# An antibody Fv and its interface with an antitoxin

The starting design is a 232-residue antibody Fv, modelled against a patch of helices and loops on its target, an antitoxin.

Starting design: VH: QVQLVQSGAEVKKPGASVKVSCKASGYNIKFFAMNWMRQAPGQGLEWMGWIHAYLGASKYADKFQGRVTFTLDTSISTAYMELSRLRSDDTAVYYCARGPHFDFSGFHYWGQGTLVTVSS VL: DVVMTQSPLSLPVTLGQPASISCRSSQSLVDEFGNTYLHWYLQKPGQSPQLLIYKVPNRASGVPDRFSGSGSGTDFTLKISRVEAEDVGVYYCMQDLDETATFGQGTKLEIK

Target sequence: MSEAEDRIVVNPKVMGGKPIIKGTRIPVYFILELLSNGWSIDDILREYPHLSREDVLAAIKYAAKVLREKVIVKA

A model of the two together, with the target as the first chain:
């Protein structure tokens, strides 16, 4: 029950099935790349004005969820 | 404060090549497509293609495929368009413009234009 | 390739009166999410083009609210509710669905 997961979708016909912001072609990994290169959330929203702050936060939450699940594989 | 500043006007002979520069400031050109357009005197805008450093990719309009090359030098924040085998009908003002990455939402920032005149 | 057709190509308008410019695409500009990849630009005399409307009907930052874009599918309209002297120039529609772009022929707006 997460609004972040409602904002992130996987569509096999878009970006090869990579997770994207719902209603766009913007992949989650690209949002993370912008942030890692020093962009603020406000910078992203200025350049992609059809995105909301909640969309950007959802990308981060989605990535955190994926990483949490991946860590359990080591045994 | 995004700004695109293009190189100065050029006069060329048919058969030559021209290379127009577009220097970006106020953002990192690695993360946006740089688009190129031209406008012949008294005519409308014509899209030539784009280049994207992060994707390592370019797209050229079919009309220009084989004659135009886009390059970037991210260390000096400059994009280049080179058009070869020039003809008199390549006389135009050439524009660079920044488009968003992945979600082609139009061109929000344009260079001032570079007049290229091709005459015998 | 997508063909973009504007009408009229020349539009003389009296100051203070409304203006309407039509743009038609040879194929739908709507993606699977319902986004419409149709944009409008104004090129004032001697200037570079400037974005007015992106992904109709969204108005670009700093663009007066007398400008509005509408339509979906293949038929689009730019409206100016009351034309001002600074609105003189050539208006272009553009599509950029599928990583390529195509401009309409342009509509020259003049004050008569």
């Amino acid at each position: 029950m997460s609004e972040a997961e409602d904002r992130i979708v996987v569509n096999p016909k878009v970006m090869g099935g990579k997770p994207i912001i719902k209603g766009t072609r913007i992949p989650v990994y690209f949002i993370l790349e912008l942030l890692s290169n020093g962009w603020s959330i406000d910078d992203i929203l200025r350049e992609y004005p059809h995105l909301s702050r909640e969309d950007v936060l959802a990308a981060i939450k989605y990535a955190a969820k994926v990483l949490r699940e991946k860590v359990i594989v080591k045994a | 404060q995004v700004q695109l500043v293009q190189s100065g006007a050029e006069v060329k002979k048919p058969g030559a090549s021209v290379k127009v520069s577009c220097k970006a400031s106020g953002y990192n050109i690695k993360f946006f497509a740089m688009n190129w357009m031209r406008q012949a005197p008294g005519q409308g805008l014509e899209w030539m293609g784009w280049i994207h450093a992060y994707l390592g990719a370019s797209k050229y309009a079919d009309k220009f495929q084989g004659r135009v090359t886009f390059t970037l030098d991210t260390s000096i924040s400059t994009a280049y368009m080179e058009l070869s085998r020039l003809r008199s009908d390549d006389t135009a003002v050439y524009y660079c413009a920044r488009g968003p990455h992945f979600d082609f939402s139009g061109f929000h920032y344009w260079g001032q234009g570079t007049l290229v005149t091709v005459s015998s | 390739d997508v063909v973009m057709t504007q009408s009229p190509l020349s539009l003389p308008v009296t100051l203070g009166q409304p203006a309407s410019i039509s743009c038609r695409s040879s194929q739908s500009l709507v993606d699977e999410f319902g986004n419409t990849y149709l944009h409008w630009y104004l090129q004032k005399p001697g200037q570079s083009p400037q974005l007015l409307i992106y992904k109709v009907p969204n108005r670009a930052s700093g663009v007066p609210d007398r400008f509005s874009g509408s339509g979906s599918g293949t038929d689009f309209t730019l409206k100016i509710s009351r034309v001002e002297a600074e609105d003189v120039g050539v208006y272009y529609c553009m599509q950029d669905l599928d990583e390529t772009a195509t401009f309409g022929q342009g509509t020259k707006l003049e004050i008569k």

All structures and outcomes here are computed predictions, untested by experiment. Binder residues are marked VH or VL, and all others belong to the target. Numbering runs sequentially along each chain and follows no antibody scheme.

In CDR-H3, VH Phe102 rests against target Met15, Ile26, Pro27 and Phe30, VH Asp103 hydrogen-bonds to His50, and VH Arg98 forms a salt bridge with Glu47. VH Phe31 and VH Tyr54 cover the helical surface around Phe30, while VH Phe32 meets Trp39 and Glu47. In CDR-L1, VL Glu32 pairs with Arg25, and VL Phe33 and VL Asn35 meet the loop around Gly23.

## CDR-H3 and the light-chain loops

What consequence does VH P100N + VH F102T have for binding to the antitoxin?

Result: Predicted binding becomes weaker, and the starting design remains the template, the best so far on which each mutation is made.

In the template, VH Pro100 contacts Tyr48 and VH Phe102 covers a largely nonpolar patch. Two small polar replacements plausibly sacrifice that packing, but the design cannot be placed reliably on the target, and the two effects cannot be separated.

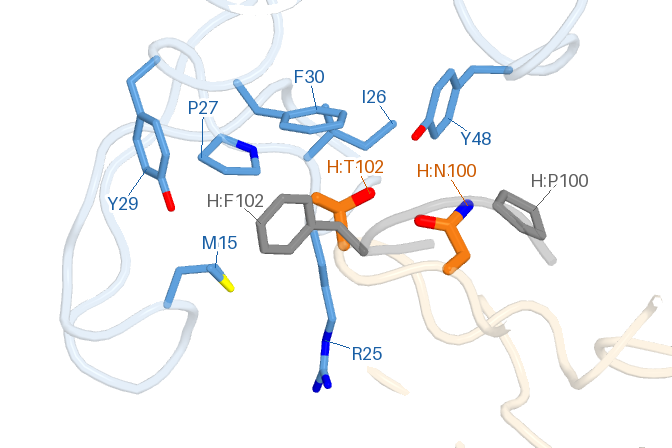
VH P100N + VH F102T, with old side chains in gray, new ones in orange, and target Met15, Arg25, Ile26, Pro27, Tyr29, Phe30 and Tyr48 in blue. Throughout, dashed lines are the polar contacts of just the one model drawn; the text counts only contacts that most of the models share.

Relative to the template, is the VH P100H design a tighter or a looser binder?

Result: Much tighter, by prediction, and it becomes the template.

VH His100 keeps the proline's contact with Tyr48 and adds a hydrogen bond to the backbone of Glu47. Proline has no hydrogen-bond donor, so the gain probably comes from adding one while preserving packing. Elsewhere, VL Tyr54 loses its packing against Pro49.

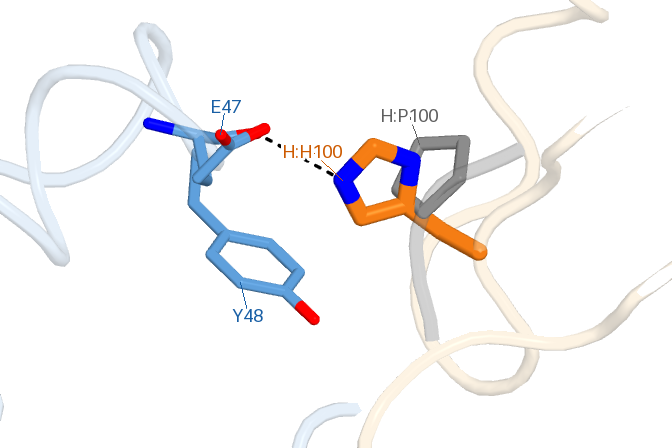
VH P100H beside target Glu47 and Tyr48.

Should I prioritize VL F33I when choosing which binders to make?

Result: No, deprioritize it; predicted binding falls.

In this template, VL Phe33 lies against Ile20, Gly23 and Thr24. Isoleucine keeps the last two and trades Ile20 for Val14 and Arg25. Other contacts appear too, including a salt bridge from VL Asp31 to Arg25, so the contacts do not readily explain the decline.

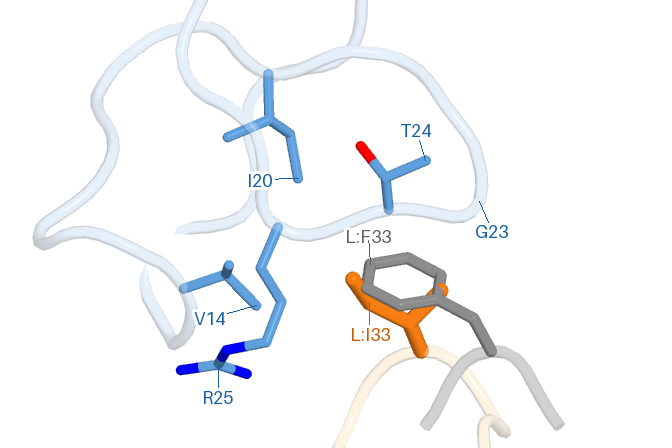
VL F33I with target Val14, Ile20, Gly23, Thr24 and Arg25.

If VH F102V were adopted, would it be worth keeping?

Result: No, modelled binding declines sharply.

The phenylalanine ring spans Met15, Ile26, Pro27 and Phe30. Valine is also hydrophobic but probably too short to bridge them, although its modelled position is too uncertain to show what remains.

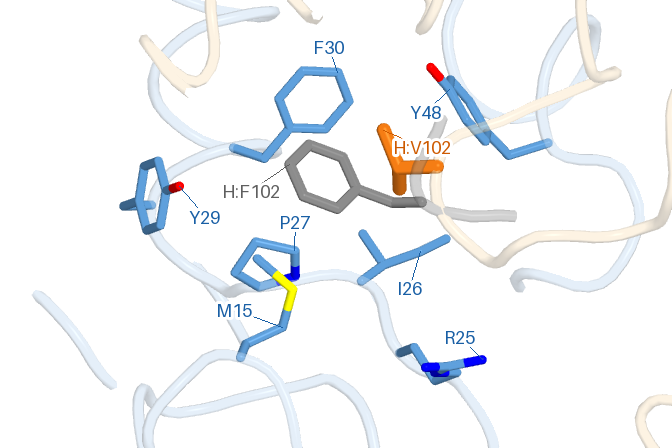
VH F102V amid target Met15, Arg25, Ile26, Pro27, Tyr29, Phe30 and Tyr48.

How is the thermodynamic favourability of binding affected by VH F102L?

Result: It is predicted to drop steeply, so phenylalanine stays.

Leucine reaches further than valine, yet it also yields no dependable binding geometry. This suggests that the patch around Pro27 and Phe30 needs a broad, flat ring as well as hydrophobicity.

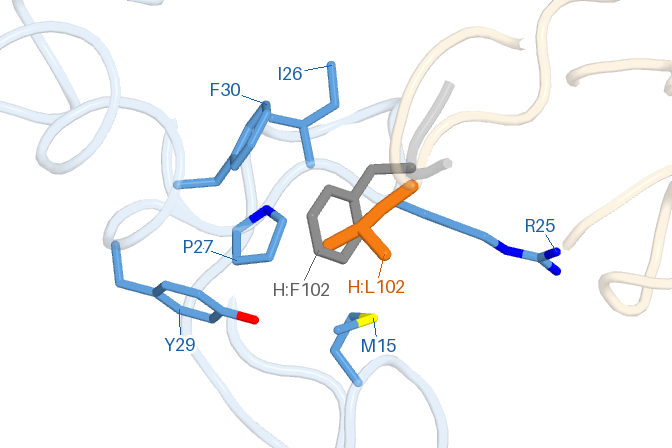
VH F102L facing target Met15, Arg25, Ile26, Pro27, Tyr29 and Phe30.

What does VH F102W do to binding?

Result: Very little; predicted binding is about the same, and the template is retained.

Tryptophan keeps all four of phenylalanine's partners and also reaches Arg25. The site appears to accommodate a larger aromatic side chain without rewarding the extra surface.

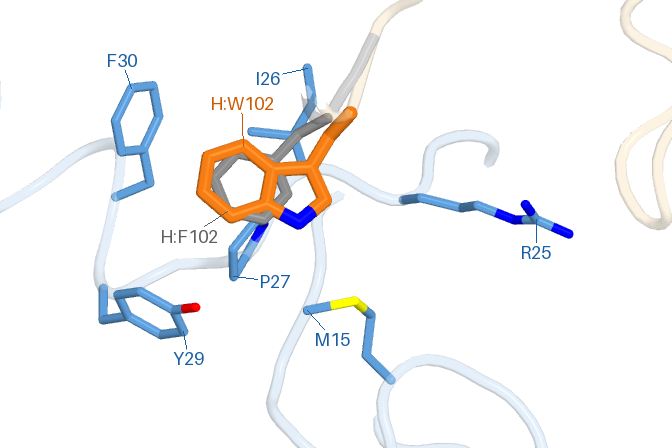
VH F102W against target Met15, Arg25, Ile26, Pro27, Tyr29 and Phe30.

Does VH F104P + VL N58E bind more tightly or more loosely than the template?

Result: More tightly in the model, and both mutations are carried forward.

Neither original residue has a lasting contact with the target. Afterwards, VH Pro104 only grazes Arg25 and VL Glu58 still has no steady partner, so direct contacts explain little. Proline might stiffen CDR-H3 in a useful shape, but neither mutation can be credited alone.

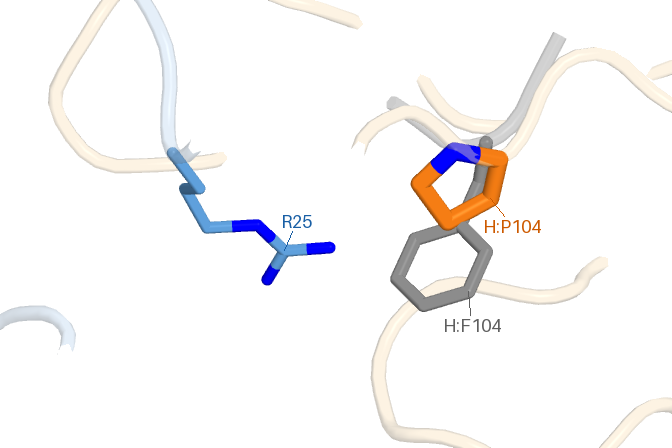
VH F104P near target Arg25.

## CDR-H2 and the helix around target Phe30

Does VH Y54R + VL Y54N deserve priority among binders to make?

Result: No; computed binding falls a long way.

VH Tyr54 lies across Tyr29, Phe30 and Glu33, and arginine exchanges that packing for a salt bridge with Glu33. In the framework, VL Asn54 gives up the tyrosine's faint contact with Pro49. Lost aromatic packing on the helix may outweigh both the salt bridge and a regained hydrogen bond from VH Asp103 to His50, though either mutation could contribute.

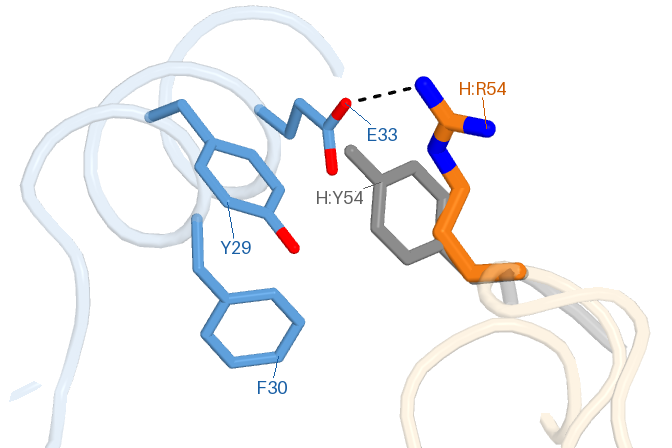
VH Y54R beside target Tyr29, Phe30 and Glu33.

Would VH H52F be worth keeping for binding purposes?

Result: Yes, predicted binding improves, and it joins the template.

VH His52 has no consistent target partner, whereas phenylalanine settles against Phe30. It probably extends the aromatic cluster that VH Phe31, VH Tyr54 and VH Phe102 form around that residue. The hydrogen bond from VH Asp103 to His50 also returns here.

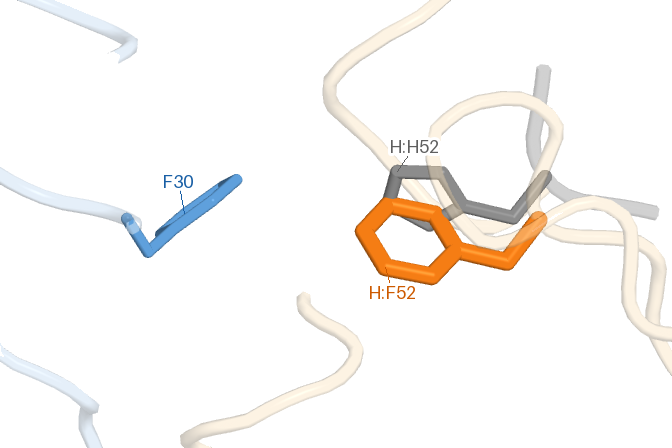
VH H52F next to target Phe30.

## The heavy-chain loops across the target's helices and loops

How does VH F102V + VH D103G affect the favourability of binding?

Result: It goes far down in the prediction.

The pair removes the aromatic ring along with an aspartate that contacts Ile26 and Tyr48 and hydrogen-bonds to His50. No trustworthy arrangement of the complex emerges. Valine alone is already very damaging on an earlier template, so glycine's share is unclear.

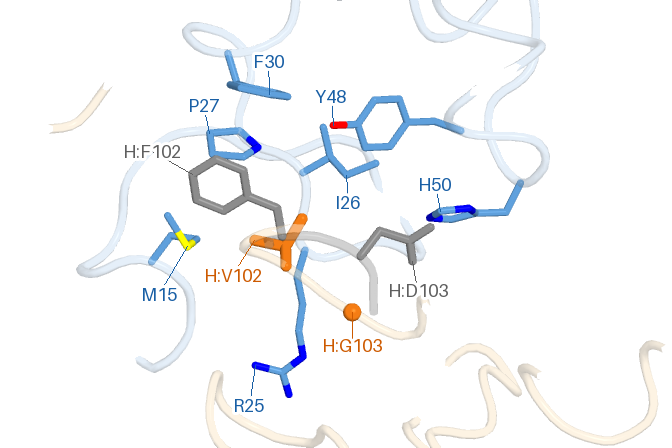
VH F102V + VH D103G with target Met15, Arg25, Ile26, Pro27, Phe30, Tyr48 and His50.

What consequence does VH F102L have on the current template?

Result: Modelled binding becomes much weaker.

Leucine retains Phe30 but lets go of Met15, Ile26 and Pro27. Hydrogen bonds from VH His100 to Glu47 and from the VL Leu97 backbone to Arg25 also disappear, suggesting that the ring helps seat other parts of the interface.

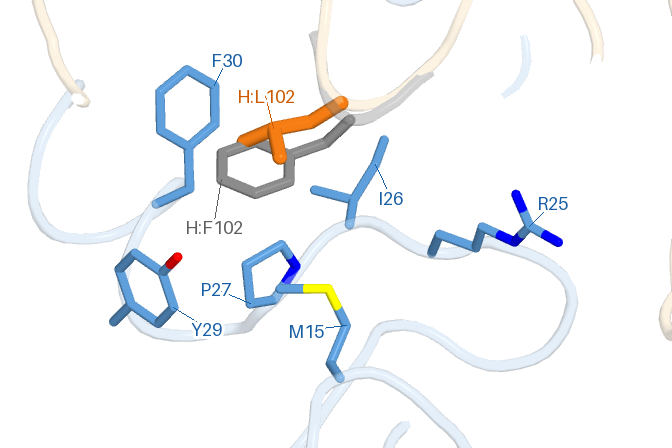
VH F102L among target Met15, Arg25, Ile26, Pro27, Tyr29 and Phe30.

Compared with the template, is VH A33S + VH S105G a tighter or a looser binder?

Result: Neither; predicted affinity roughly matches, and the pair is not carried forward.

Neither position holds a steady target contact before or after, which is consistent with these small substitutions having little effect.

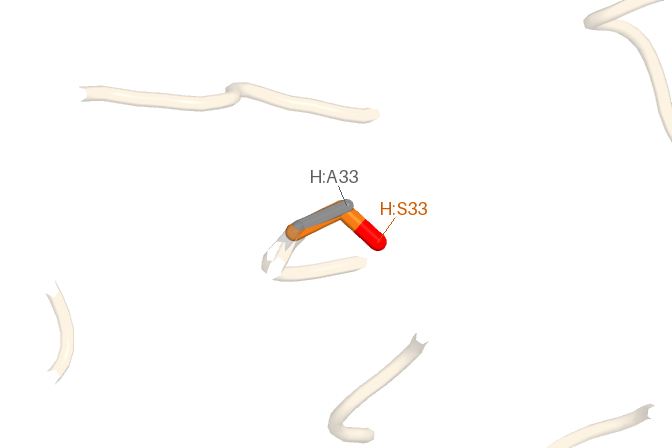
VH A33S, with no target residue close enough to draw.

Should I prioritize VH F32Y + VH Y54N?

Result: No; binding is expected to fall.

VH Tyr32 keeps Trp39 and Glu47 and adds a hydrogen bond to the latter. VH Asn54 still touches Phe30 but replaces packing on Tyr29 and Glu33 with hydrogen bonds. Meanwhile, VH Phe52 loses Phe30, and VH His100 loses its bond to the Glu47 backbone. New hydrogen bonds must compete with water and may not repay these losses, though neither mutation is tested alone.

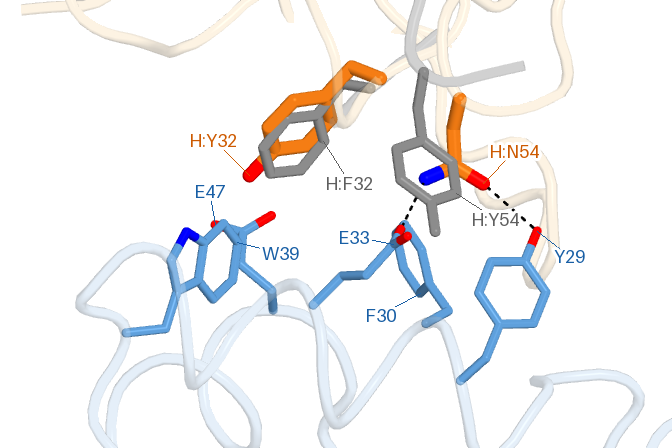
VH F32Y + VH Y54N with target Tyr29, Phe30, Glu33, Trp39 and Glu47.

If VH F102Y were adopted, would it earn its place?

Result: Not especially; computed binding barely changes, and phenylalanine stays.

Tyrosine preserves the contacts with Met15, Ile26, Pro27 and Phe30 and adds a hydrogen bond to Tyr29. As with tryptophan, the aromatic ring seems to supply what matters.

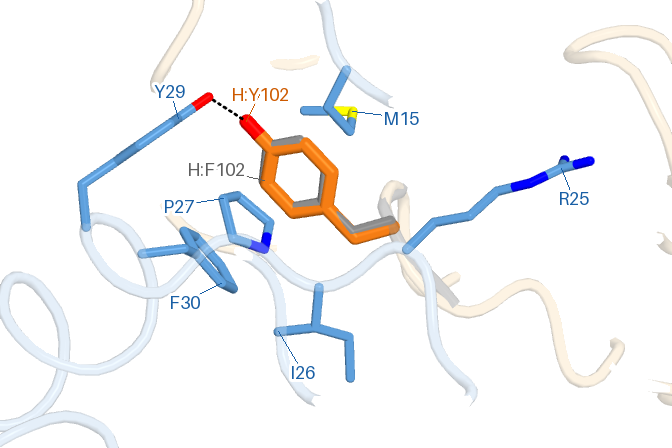
VH F102Y beside target Met15, Arg25, Ile26, Pro27, Tyr29 and Phe30.

What happens to the thermodynamic favourability of binding with VH Y54H?

Result: It goes down in the model.

Histidine keeps Phe30 and Glu33 and hydrogen-bonds to the latter, but it no longer covers Tyr29. VH Phe31 also loses contact with Glu33. This single mutation supports the inference that tyrosine's broad coverage of the helix is worth more than an added polar bond.

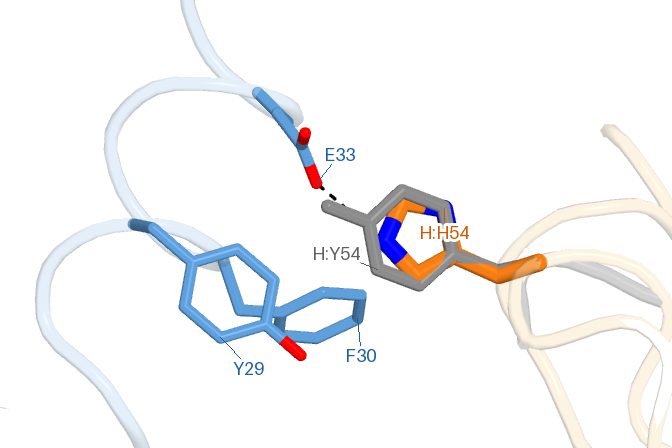
VH Y54H facing target Tyr29, Phe30 and Glu33.

## Contacts around target Arg25, Glu47 and His50

What effect does VH D103E have on binding?

Result: Essentially none is predicted, and the template keeps aspartate.

Glutamate preserves the Ile26 contact and the hydrogen bond to His50 while exchanging Tyr48 for Thr24. VH Phe102 shifts from Ile26 to Tyr29, VL Phe33 gains Ile20 and Arg25, and VH His100 loses a hydrogen bond to Glu47. The gains and losses appear to balance.

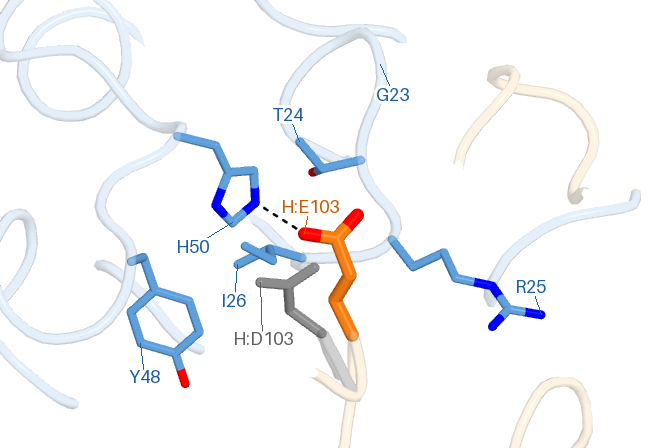
VH D103E with target Gly23, Thr24, Arg25, Ile26, Tyr48 and His50.

Is VH F32K + VL E32Y a tighter or a looser binder than the template?

Result: Far looser, by prediction, so neither mutation is kept.

VH Lys32 gains a salt bridge with Glu47 but gives up phenylalanine's contact with Trp39. VL Tyr32 trades the Arg25 salt bridge for a hydrogen bond to Asn11 and packing on Val14. Among other shifts, VH Phe31 picks up Trp39 but loses Glu33, and VH His100 loses a bond to Glu47. The original pairings probably suit these sites better, but the cost cannot be divided between the mutations.

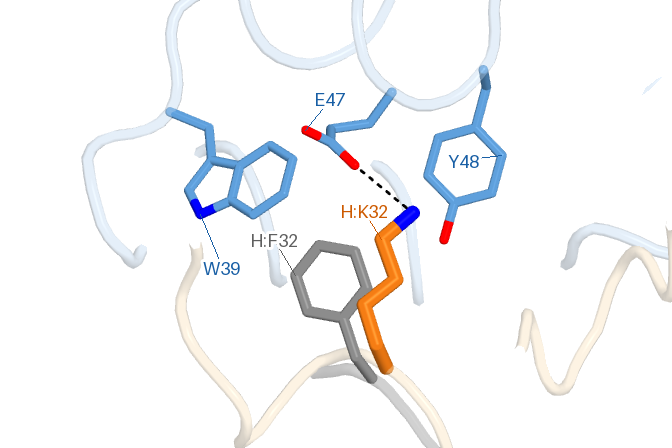
VH F32K near target Trp39, Glu47 and Tyr48.

## The whole interface

The best design overall carries VH H52F + VH P100H + VH F104P + VL N58E. It is predicted to bind far better than the starting design, and its interface is modelled with confidence.

Final design: VH: QVQLVQSGAEVKKPGASVKVSCKASGYNIKFFAMNWMRQAPGQGLEWMGWIFAYLGASKYADKFQGRVTFTLDTSISTAYMELSRLRSDDTAVYYCARGHHFDPSGFHYWGQGTLVTVSS VL: DVVMTQSPLSLPVTLGQPASISCRSSQSLVDEFGNTYLHWYLQKPGQSPQLLIYKVPERASGVPDRFSGSGSGTDFTLKISRVEAEDVGVYYCMQDLDETATFGQGTKLEIK

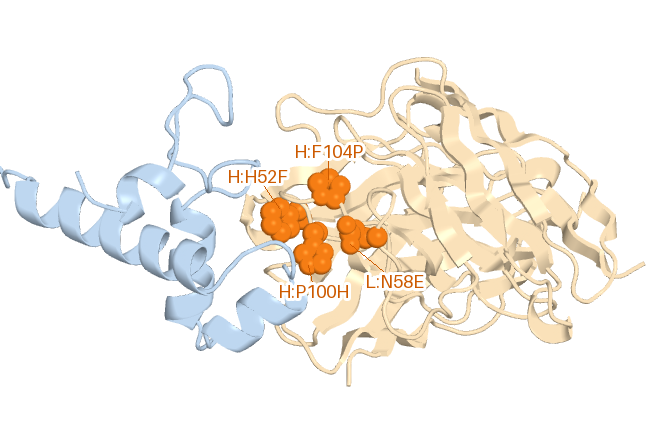
The final complex, with the target in pale blue, the binder in pale orange and side chains that differ from the start as orange spheres.

What does this target want from a binder?

The predictions favour an aromatic residue at VH 102, spanning Met15, Ile26, Pro27 and Phe30, with phenylalanine, tyrosine and tryptophan performing similarly. They favour more aromatic packing around Phe30, from VH Phe52 and VH Tyr54 alongside the unvaried VH Phe31. Phenylalanine is also preferred to isoleucine at VL 33.

Among polar contacts, they favour histidine at VH 100, which bonds to Glu47 while lying against Tyr48, and accept either acidic residue at VH 103 for His50. The best design also retains VH Phe32 on Trp39 and the salt bridges from VH Arg98 to Glu47 and VL Glu32 to Arg25, though none is tested in isolation. VH F104P + VL N58E is favoured as a pair, for uncertain reasons.

The predictions argue against smaller, nonaromatic side chains at VH 102 and against trading aromatic coverage of the helix for an extra hydrogen bond or salt bridge.